Client: The target is a TIGR00295 family protein from Candidatus Bathyarchaeota, possibly just one domain of it.

Target sequence: MNRIPSREEAEKILVEVGCPRIVIEHSKAVANLAVKIAKKIAEKGFKVDIKLVEAGAILHDIGRVRTRSVFHGYYGGEIARKLNFPENLVNIIEKHVGAGIPLEEAVKIGLPAKSFMLETLEEKIVAYADKRIKHNKVIGFEECLNEFRKKLGENHPAIERLKNLHKEIYKILGHDMF

Starting binder, a 65-residue minibinder: MEEKVKEFVAKLFKYPEDEKVQVKFFKRLLEENGGDFKKAAKEFIREQFPELEDDEEYESFFSLI

A model of the two together, with the target as the first chain:
Amino acid sequence: MNRIPSREEAEKILVEVGCPRIVIEHSKAVANLAVKIAKKIAEKGFKVDIKLVEAGAILHDIGRVRTRSVFHGYYGGEIARKLNFPENLVNIIEKHVGAGIPLEEAVKIGLPAKSFMLETLEEKIVAYADKRIKHNKVIGFEECLNEFRKKLGENHPAIERLKNLHKEIYKILGHDMF
Amino acid sequence: MEEKVKEFVAKLFKYPEDEKVQVKFFKRLLEENGGDFKKAAKEFIREQFPELEDDEEYESFFSLI
Repeated sequence: MNRIPSREEAEKILVEVGCPRIVIEHSKAVANLAVKIAKKIAEKGFKVDIKLVEAGAILHDIGRVRTRSVFHGYYGGEIARKLNFPENLVNIIEKHVGAGIPLEEAVKIGLPAKSFMLETLEEKIVAYADKRIKHNKVIGFEECLNEFRKKLGENHPAIERLKNLHKEIYKILGHDMF
Repeated sequence: MEEKVKEFVAKLFKYPEDEKVQVKFFKRLLEENGGDFKKAAKEFIREQFPELEDDEEYESFFSLI
């Protein structure tokens, strides 16, 4: 596909590659929230590609057909490359895990030796929306942090990255969305 | 020890190419923890599955230790 798919095309791809129904429903909820955030950011005068955000949110967990581990971002990016998606869409999928994974952490856990840190506003919106959805329901930011602490340990560097991502989105919007 | 690591990783991963990478990572954790399999296994689960949304499934991984 050498273009950003429509939402309908993206959802069809998830079915065709064999994503479980629970993953598809989660991805739809993430897309709904991500588009809402993107539209409000655009209303604040920021340049954001809402079509890219929507497609990226629908497809972000495509790598879960391969693994339930932290590698699902990387494998999702590889699937997106094989489908010939534009690199900006591939990056959203590949980098969505956690609040970004820096080079040194990627190497430590066996990911390819490169940075998976969030760079574009679209990447940040999708990753943030994903963290604010548990299963298919929006959760508060404190619940978000508590999930990170529980699974990663209270002193894990990703906790500060999540806080910074939240601050960045909050600063643009002027309020917590939910 | 090698077989024990391979058997544990195989319970958590579906594909042989993923298992090879994960066995290598687990062996490093084992070395870092002085050969303590249970301590390495707990750290392994925490590092590899931080984004697993099913809390019951996540907790079940620890019972495999």

What is the site like?

Consultant: It combines helices and loops. The target's stretch from R64 to Y75 is flanked by K108, I109 and G110 and by a region including K134, H135, F148, K151 and L152, so basic side chains mingle with nonpolar patches. Binding has not been measured; every structure and effect here comes from a prediction model. Each mutant is compared with the template, the best design so far.

Client: What happens to binding with D18E, in the binder's second helix?

Consultant: It likely drops sharply. D18 forms a salt bridge with target R66 and hydrogen-bonds to and packs against Y75. Glutamate keeps the charge but reaches one carbon farther, which may spoil that arrangement. The mutant has no reliable pose, so its contacts are unknown.

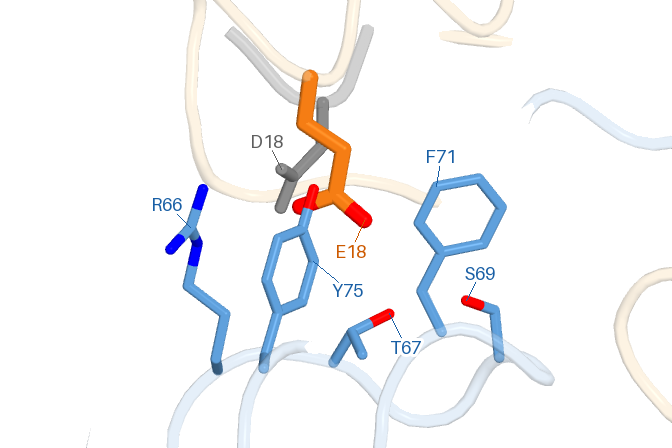
D18E, overlaid on the template's pose near target R66 and Y75, with the old side chain gray, the new one orange and target residues blue. The close-ups each come from a single predicted structure, whose polar contacts are dashed; the text counts only contacts that most of the models share.

Client: If Y15P/E47M goes into the binder, is the complex more or less stable?

Consultant: Much less stable, by prediction. Binder Y15, in a loop, rests against target R66, while E47, in the third helix, only grazes V70, I109 and H156. Proline removes the aromatic ring and constrains the backbone, but without a dependable pose or separate mutants, neither mutation can be blamed.

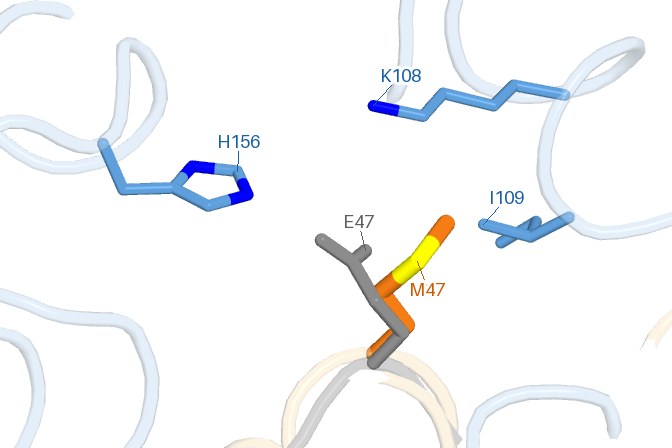
E47M, overlaid on the template's pose near target K108, I109 and H156.

Client: What is the net effect of Y15F/E47Y?

Consultant: A predicted gain, making this the new template. F15 lies against target R66 as tyrosine did. Y47 replaces a marginal contact with a hydrogen bond and packing at target K108; tyrosine suits lysine by offering a ring for its carbon chain and a polar hydroxyl. That may offset losses elsewhere, including binder E17's salt bridge to R66, though the mutations' shares are unresolved.

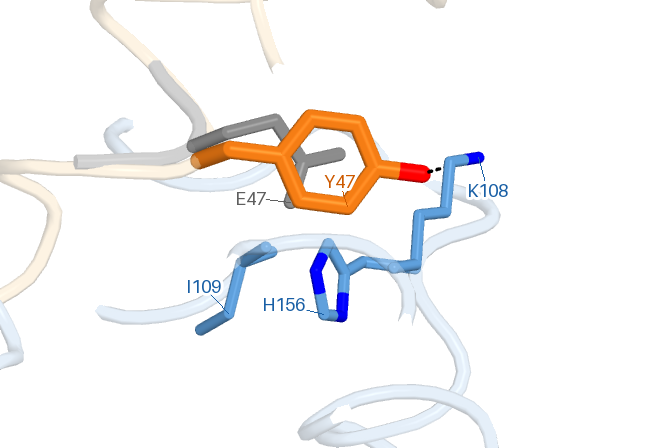
E47Y beside target K108, I109 and H156.

Client: Is P50W, in the loop after the third helix, predicted to bind less well than the template?

Consultant: No, better binding is expected, and W50 is carried forward. Proline touches target V70 and L152. Tryptophan keeps both and adds G98, F148 and K151, so its broad ring probably fills largely nonpolar space that proline leaves empty.

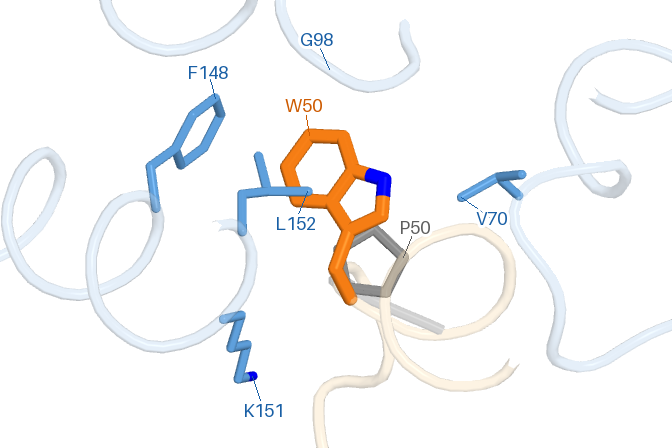
P50W among target V70, G98, F148, K151 and L152.

Client: How does binding respond to Q22Y/E53S?

Consultant: It likely goes down. In the second helix, Q22 hardly reaches target F71, whereas Y22 packs on it and hydrogen-bonds to S69. In the loop, S53 removes a negative charge near target D130 and only brushes H135. These changes look helpful on paper, so the contacts leave the loss unexplained.

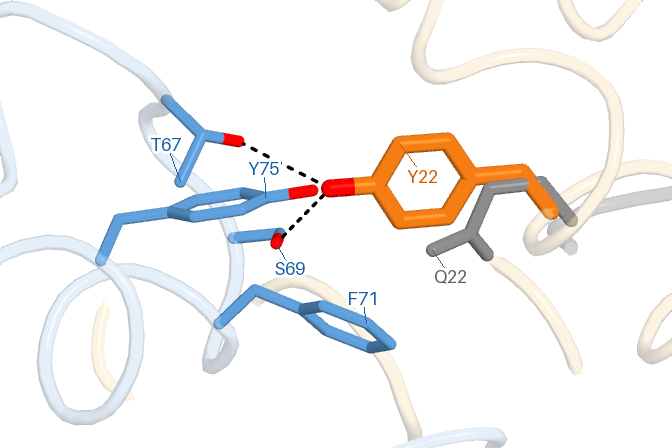
Q22Y near target T67, S69, F71 and Y75.

Client: Does Q48N/E51V make the complex more or less stable?

Consultant: More stable in the model, so both mutations join the template. N48, ending the third helix, keeps the backbone hydrogen bond to target V70 and trades packing on F71 for S69. In the loop, E51 forms a salt bridge with target K131 but sits near the like-charged D130. V51 gives up both, keeps the backbone bond to R64, and nestles against S69, V70 and H72. A small nonpolar group may fit better here, though neither mutation is tested alone.

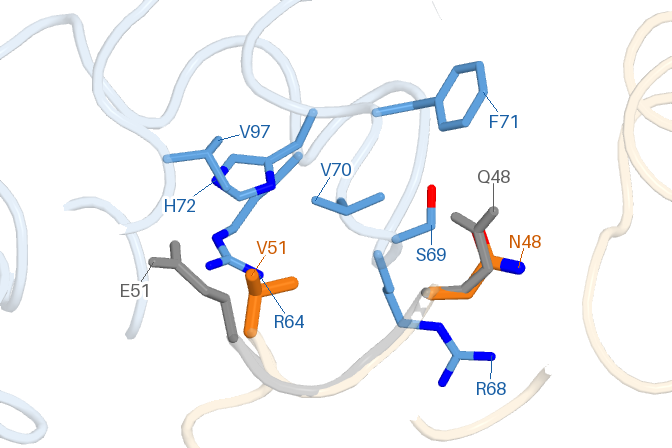
Q48N/E51V with target R64, S69, V70, F71 and H72.

Client: What does V21L/R28Y, both in the second helix, do overall?

Consultant: It brings a large predicted loss. L21 still contacts target F71 and G110, and Y28 lies against K108 as arginine did. However, binder E32 loses its salt bridge to K108, and Y47 its hydrogen bond. The bulkier replacements may disturb that cluster.

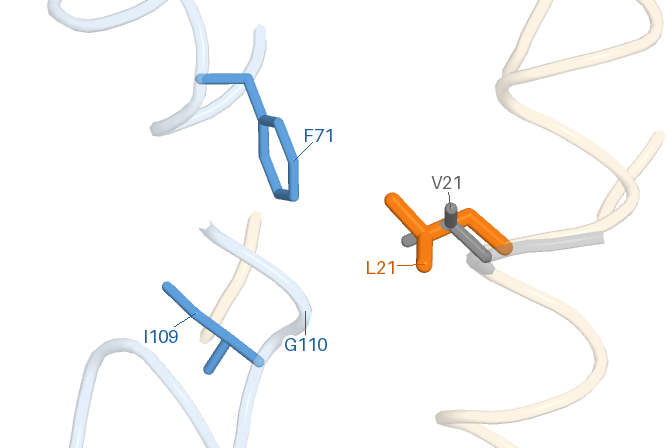
V21L beside target F71, I109 and G110.

Client: Is Q22N expected to bind less well than the template?

Consultant: Yes, weaker binding is predicted. Q22 skims target F71 and I109, while the shorter asparagine makes no lasting contact, and binder N48 comes off S69. Asparagine is also less suited to helices, which might contribute.

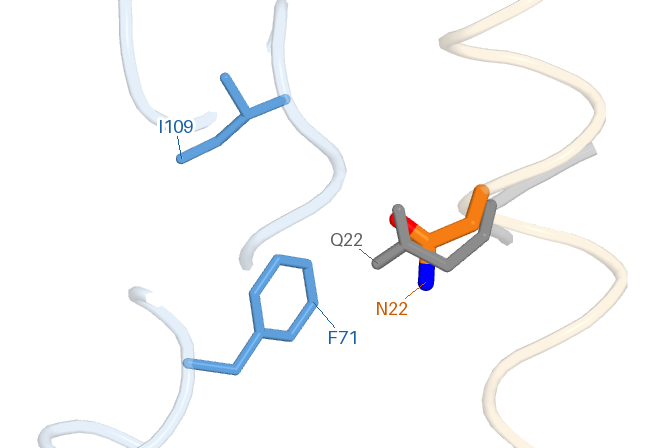
Q22N near target F71 and I109.

Client: And what happens with Q22N/L52F?

Consultant: Binding likely falls steeply. N22 again has no steady partner. In the loop, F52 keeps leucine's packing on target R68 and its backbone bond to K151, but binder R46 loses K151 and L152. Since Q22N alone costs less, the ring probably adds to the damage.

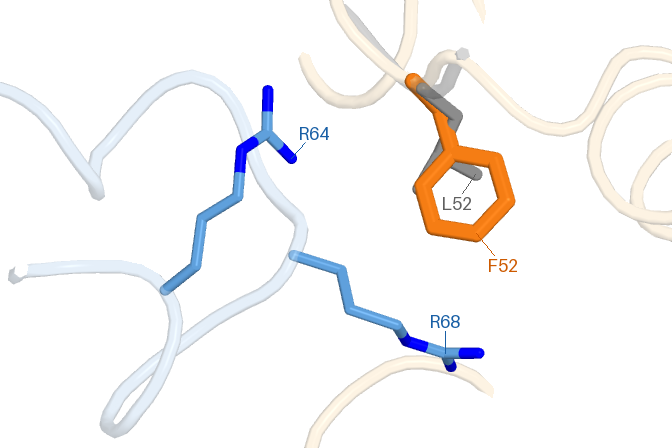
L52F beside target R64 and R68.

Client: Is the complex more or less stable with V51D/L52F?

Consultant: It is predicted to be far less stable. D51 abandons valine's packing on target S69, V70 and H72. Like the original glutamate, it pairs with K131 but sits close to D130, where repulsion is plausible. F52 retains leucine's contacts, yet may share responsibility.

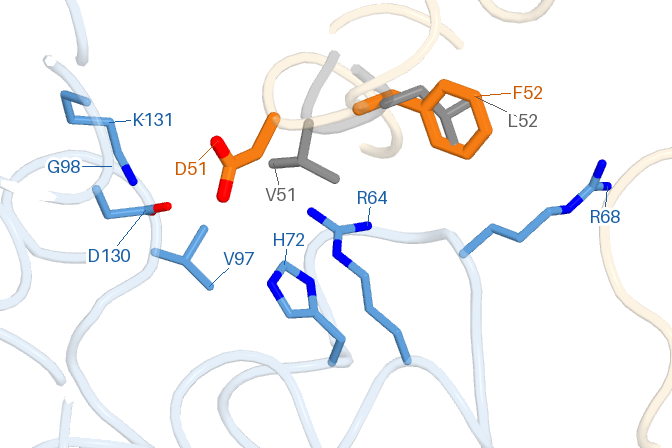
V51D/L52F with target R64, R68, H72, D130 and K131.

Client: What is the net result of L52Y?

Consultant: A computed loss in binding. Tyrosine preserves the contacts with target R68 and K151, but its binder neighbors suffer: V51 leaves S69 and E53 leaves H135. Together with the phenylalanine mutants, this suggests that a ring at 52 unsettles the loop.

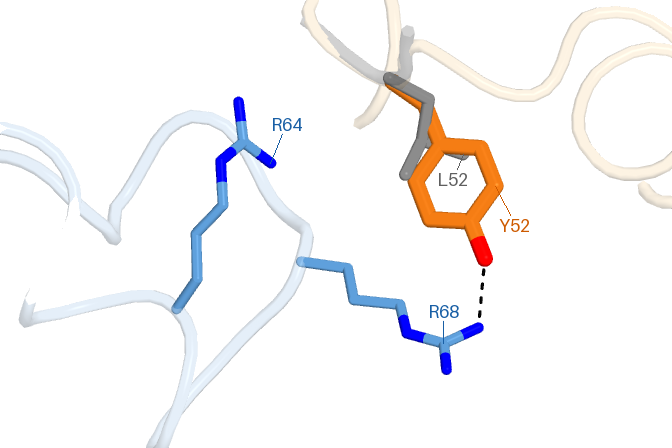
L52Y beside target R64 and R68.

Client: Is weaker binding expected from F15D/F61D?

Consultant: Yes, it is predicted to be weaker. D15 replaces ring packing on target R66 with a salt bridge, and D61, in the fourth helix, turns a faint contact with R68 into another. Meanwhile binder D18 loses its own bridge to R66. The aspartates may compete for that arginine, and removing two rings could also cost packing.

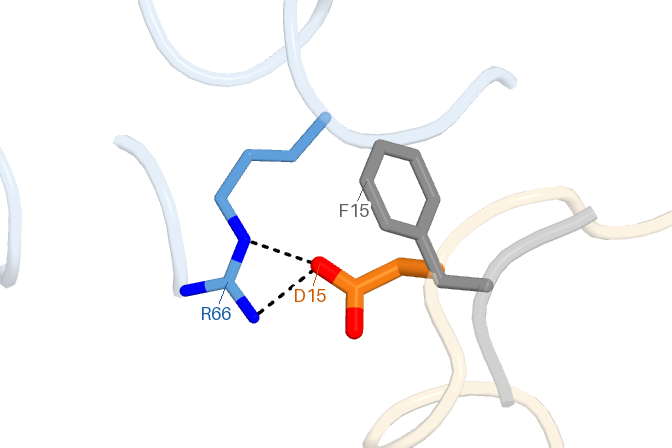
F15D beside target R66.

Client: Where does binding go with V21L/K39A?

Consultant: Probably down. V21 sits against target F71 and G110, which L21 only grazes. Position 39, in the binder's third helix, has no persistent target contact as lysine or alanine, making leucine the likelier cause.

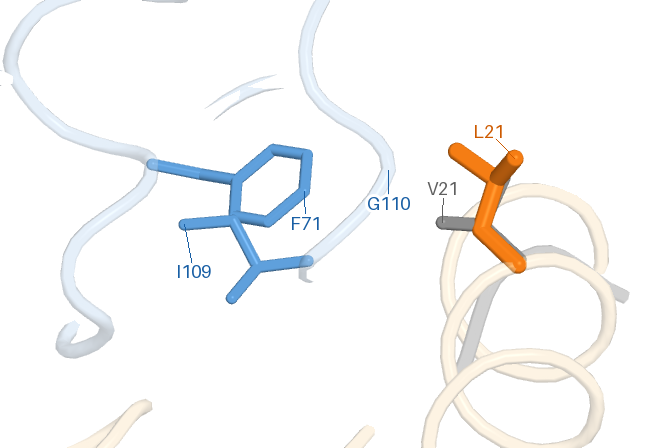
V21L near target F71, I109 and G110.

Client: Would E17Y/E32D, in the second helix, stabilize or destabilize the complex?

Consultant: The model has it much less stable. E17 lightly touches target R66, and Y17 finds no steady partner. D32 seems too short to maintain glutamate's salt bridge with target K108. Binder D18 also loses its bonds to R66 and Y75, so both ends of the helix are affected.

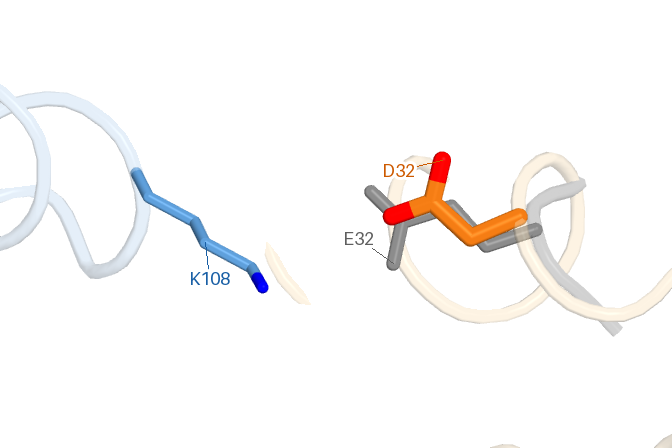
E32D near target K108.

Client: On balance, what does F15D/R28Y do?

Consultant: It gives a large expected loss. D15 stays against target R66 and adds a salt bridge, while Y28 keeps arginine's contact with K108. Binder E32 loses its bridge to K108, as in the other R28Y mutant. R28 may help position E32, though it is never changed alone.

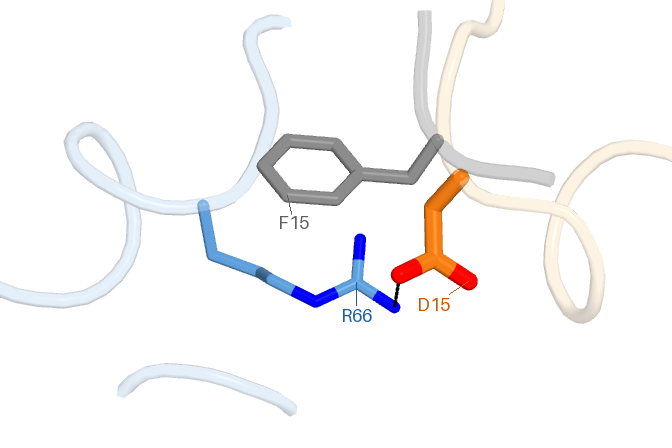
F15D next to target R66.

Client: Would V21L by itself be predicted to bind less well than the template?

Consultant: Yes, far weaker binding is expected. Leucine scarcely meets target F71 and G110, where valine packs, and binder R46 and N48 lose K151 and S69 respectively. Compact valine apparently fits this spot better. Leucine alone suffices for a large loss, although the contacts do not explain why adding K39A softens it.

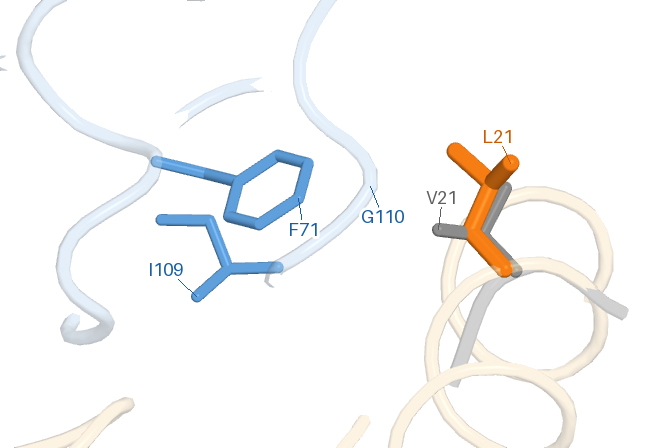
V21L alone, with target F71, I109 and G110.

Client: What happens to binding with F15I/F25Y?

Consultant: It likely stays put, and the template is retained. I15 packs on target R66, and Y25, in the second helix, on K108 and I109, just as the phenylalanines do. Binder Y47 loses K108, while E53 gains a hydrogen bond to H135 and is no longer close to D130. These shifts may cancel.

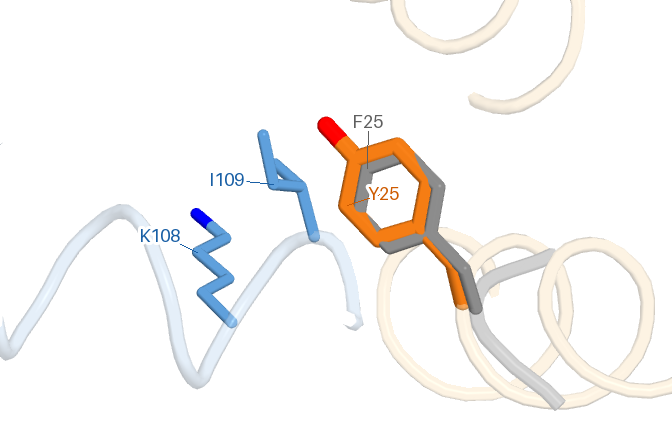
F25Y beside target K108 and I109.

Client: With F15W/D18W, is the complex more or less stable?

Consultant: Much less stable, according to the prediction. W15 still leans on target R66. W18 packs against F71, Y74 and Y75 but forfeits aspartate's salt bridge to R66 and hydrogen bond to Y75. Added aromatic contact seemingly cannot replace those bonds, though W15 may contribute to the loss.

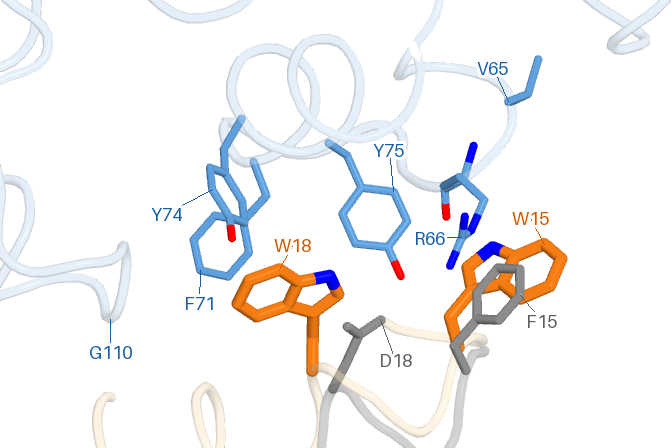
F15W/D18W among target R66, F71, Y74 and Y75.

Client: Which design comes out best?

Consultant: The one carrying Y15F/E47Y/Q48N/P50W/E51V. Its interface is confidently modelled, and it is predicted to bind far better than the starting design.

Final binder: MEEKVKEFVAKLFKFPEDEKVQVKFFKRLLEENGGDFKKAAKEFIRYNFWVLEDDEEYESFFSLI

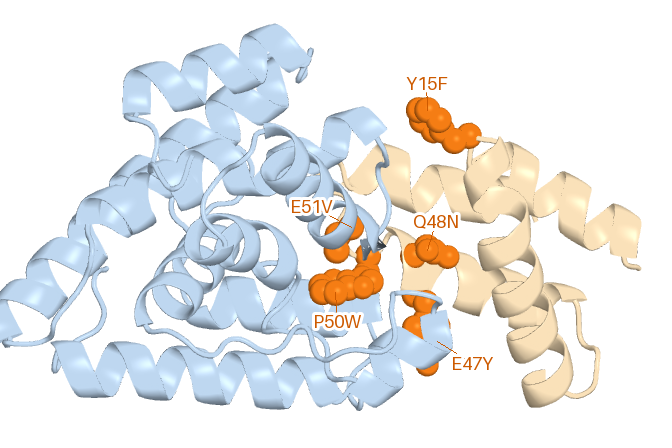
The final complex, with the target pale blue, the binder pale orange and side chains differing from the start as orange spheres.

Client: So what does this target want from a binder?

Consultant: The predictions favor a closely fitted nonpolar loop: a large aromatic at binder position 50 against target F148, K151 and L152, a small valine at 51 by V70 and H72, and leucine at 52 on R68. Just before it, they favor Y47 against target K108 and N48 bonding through its backbone to V70, although these two and V51 all arrive in paired mutations.

Along the second helix, they favor a short acid at 18 for target R66 and Y75, compact valine at 21 for F71 and G110, and keeping Q22, R28 and E32, the last reaching K108. Positions 15 and 25 look more tolerant, accepting isoleucine and tyrosine together. Binder D55 and E57 supply salt bridges to target K134, K151 and R68, but are untested.

The predictions argue against enlarging 18 or 21, shortening 22, putting rings at 52, and probably placing an acid at 51 near target D130. Despite the site's many basic residues, they favor fit over extra salt bridges: every mutant that introduces an aspartate fares worse.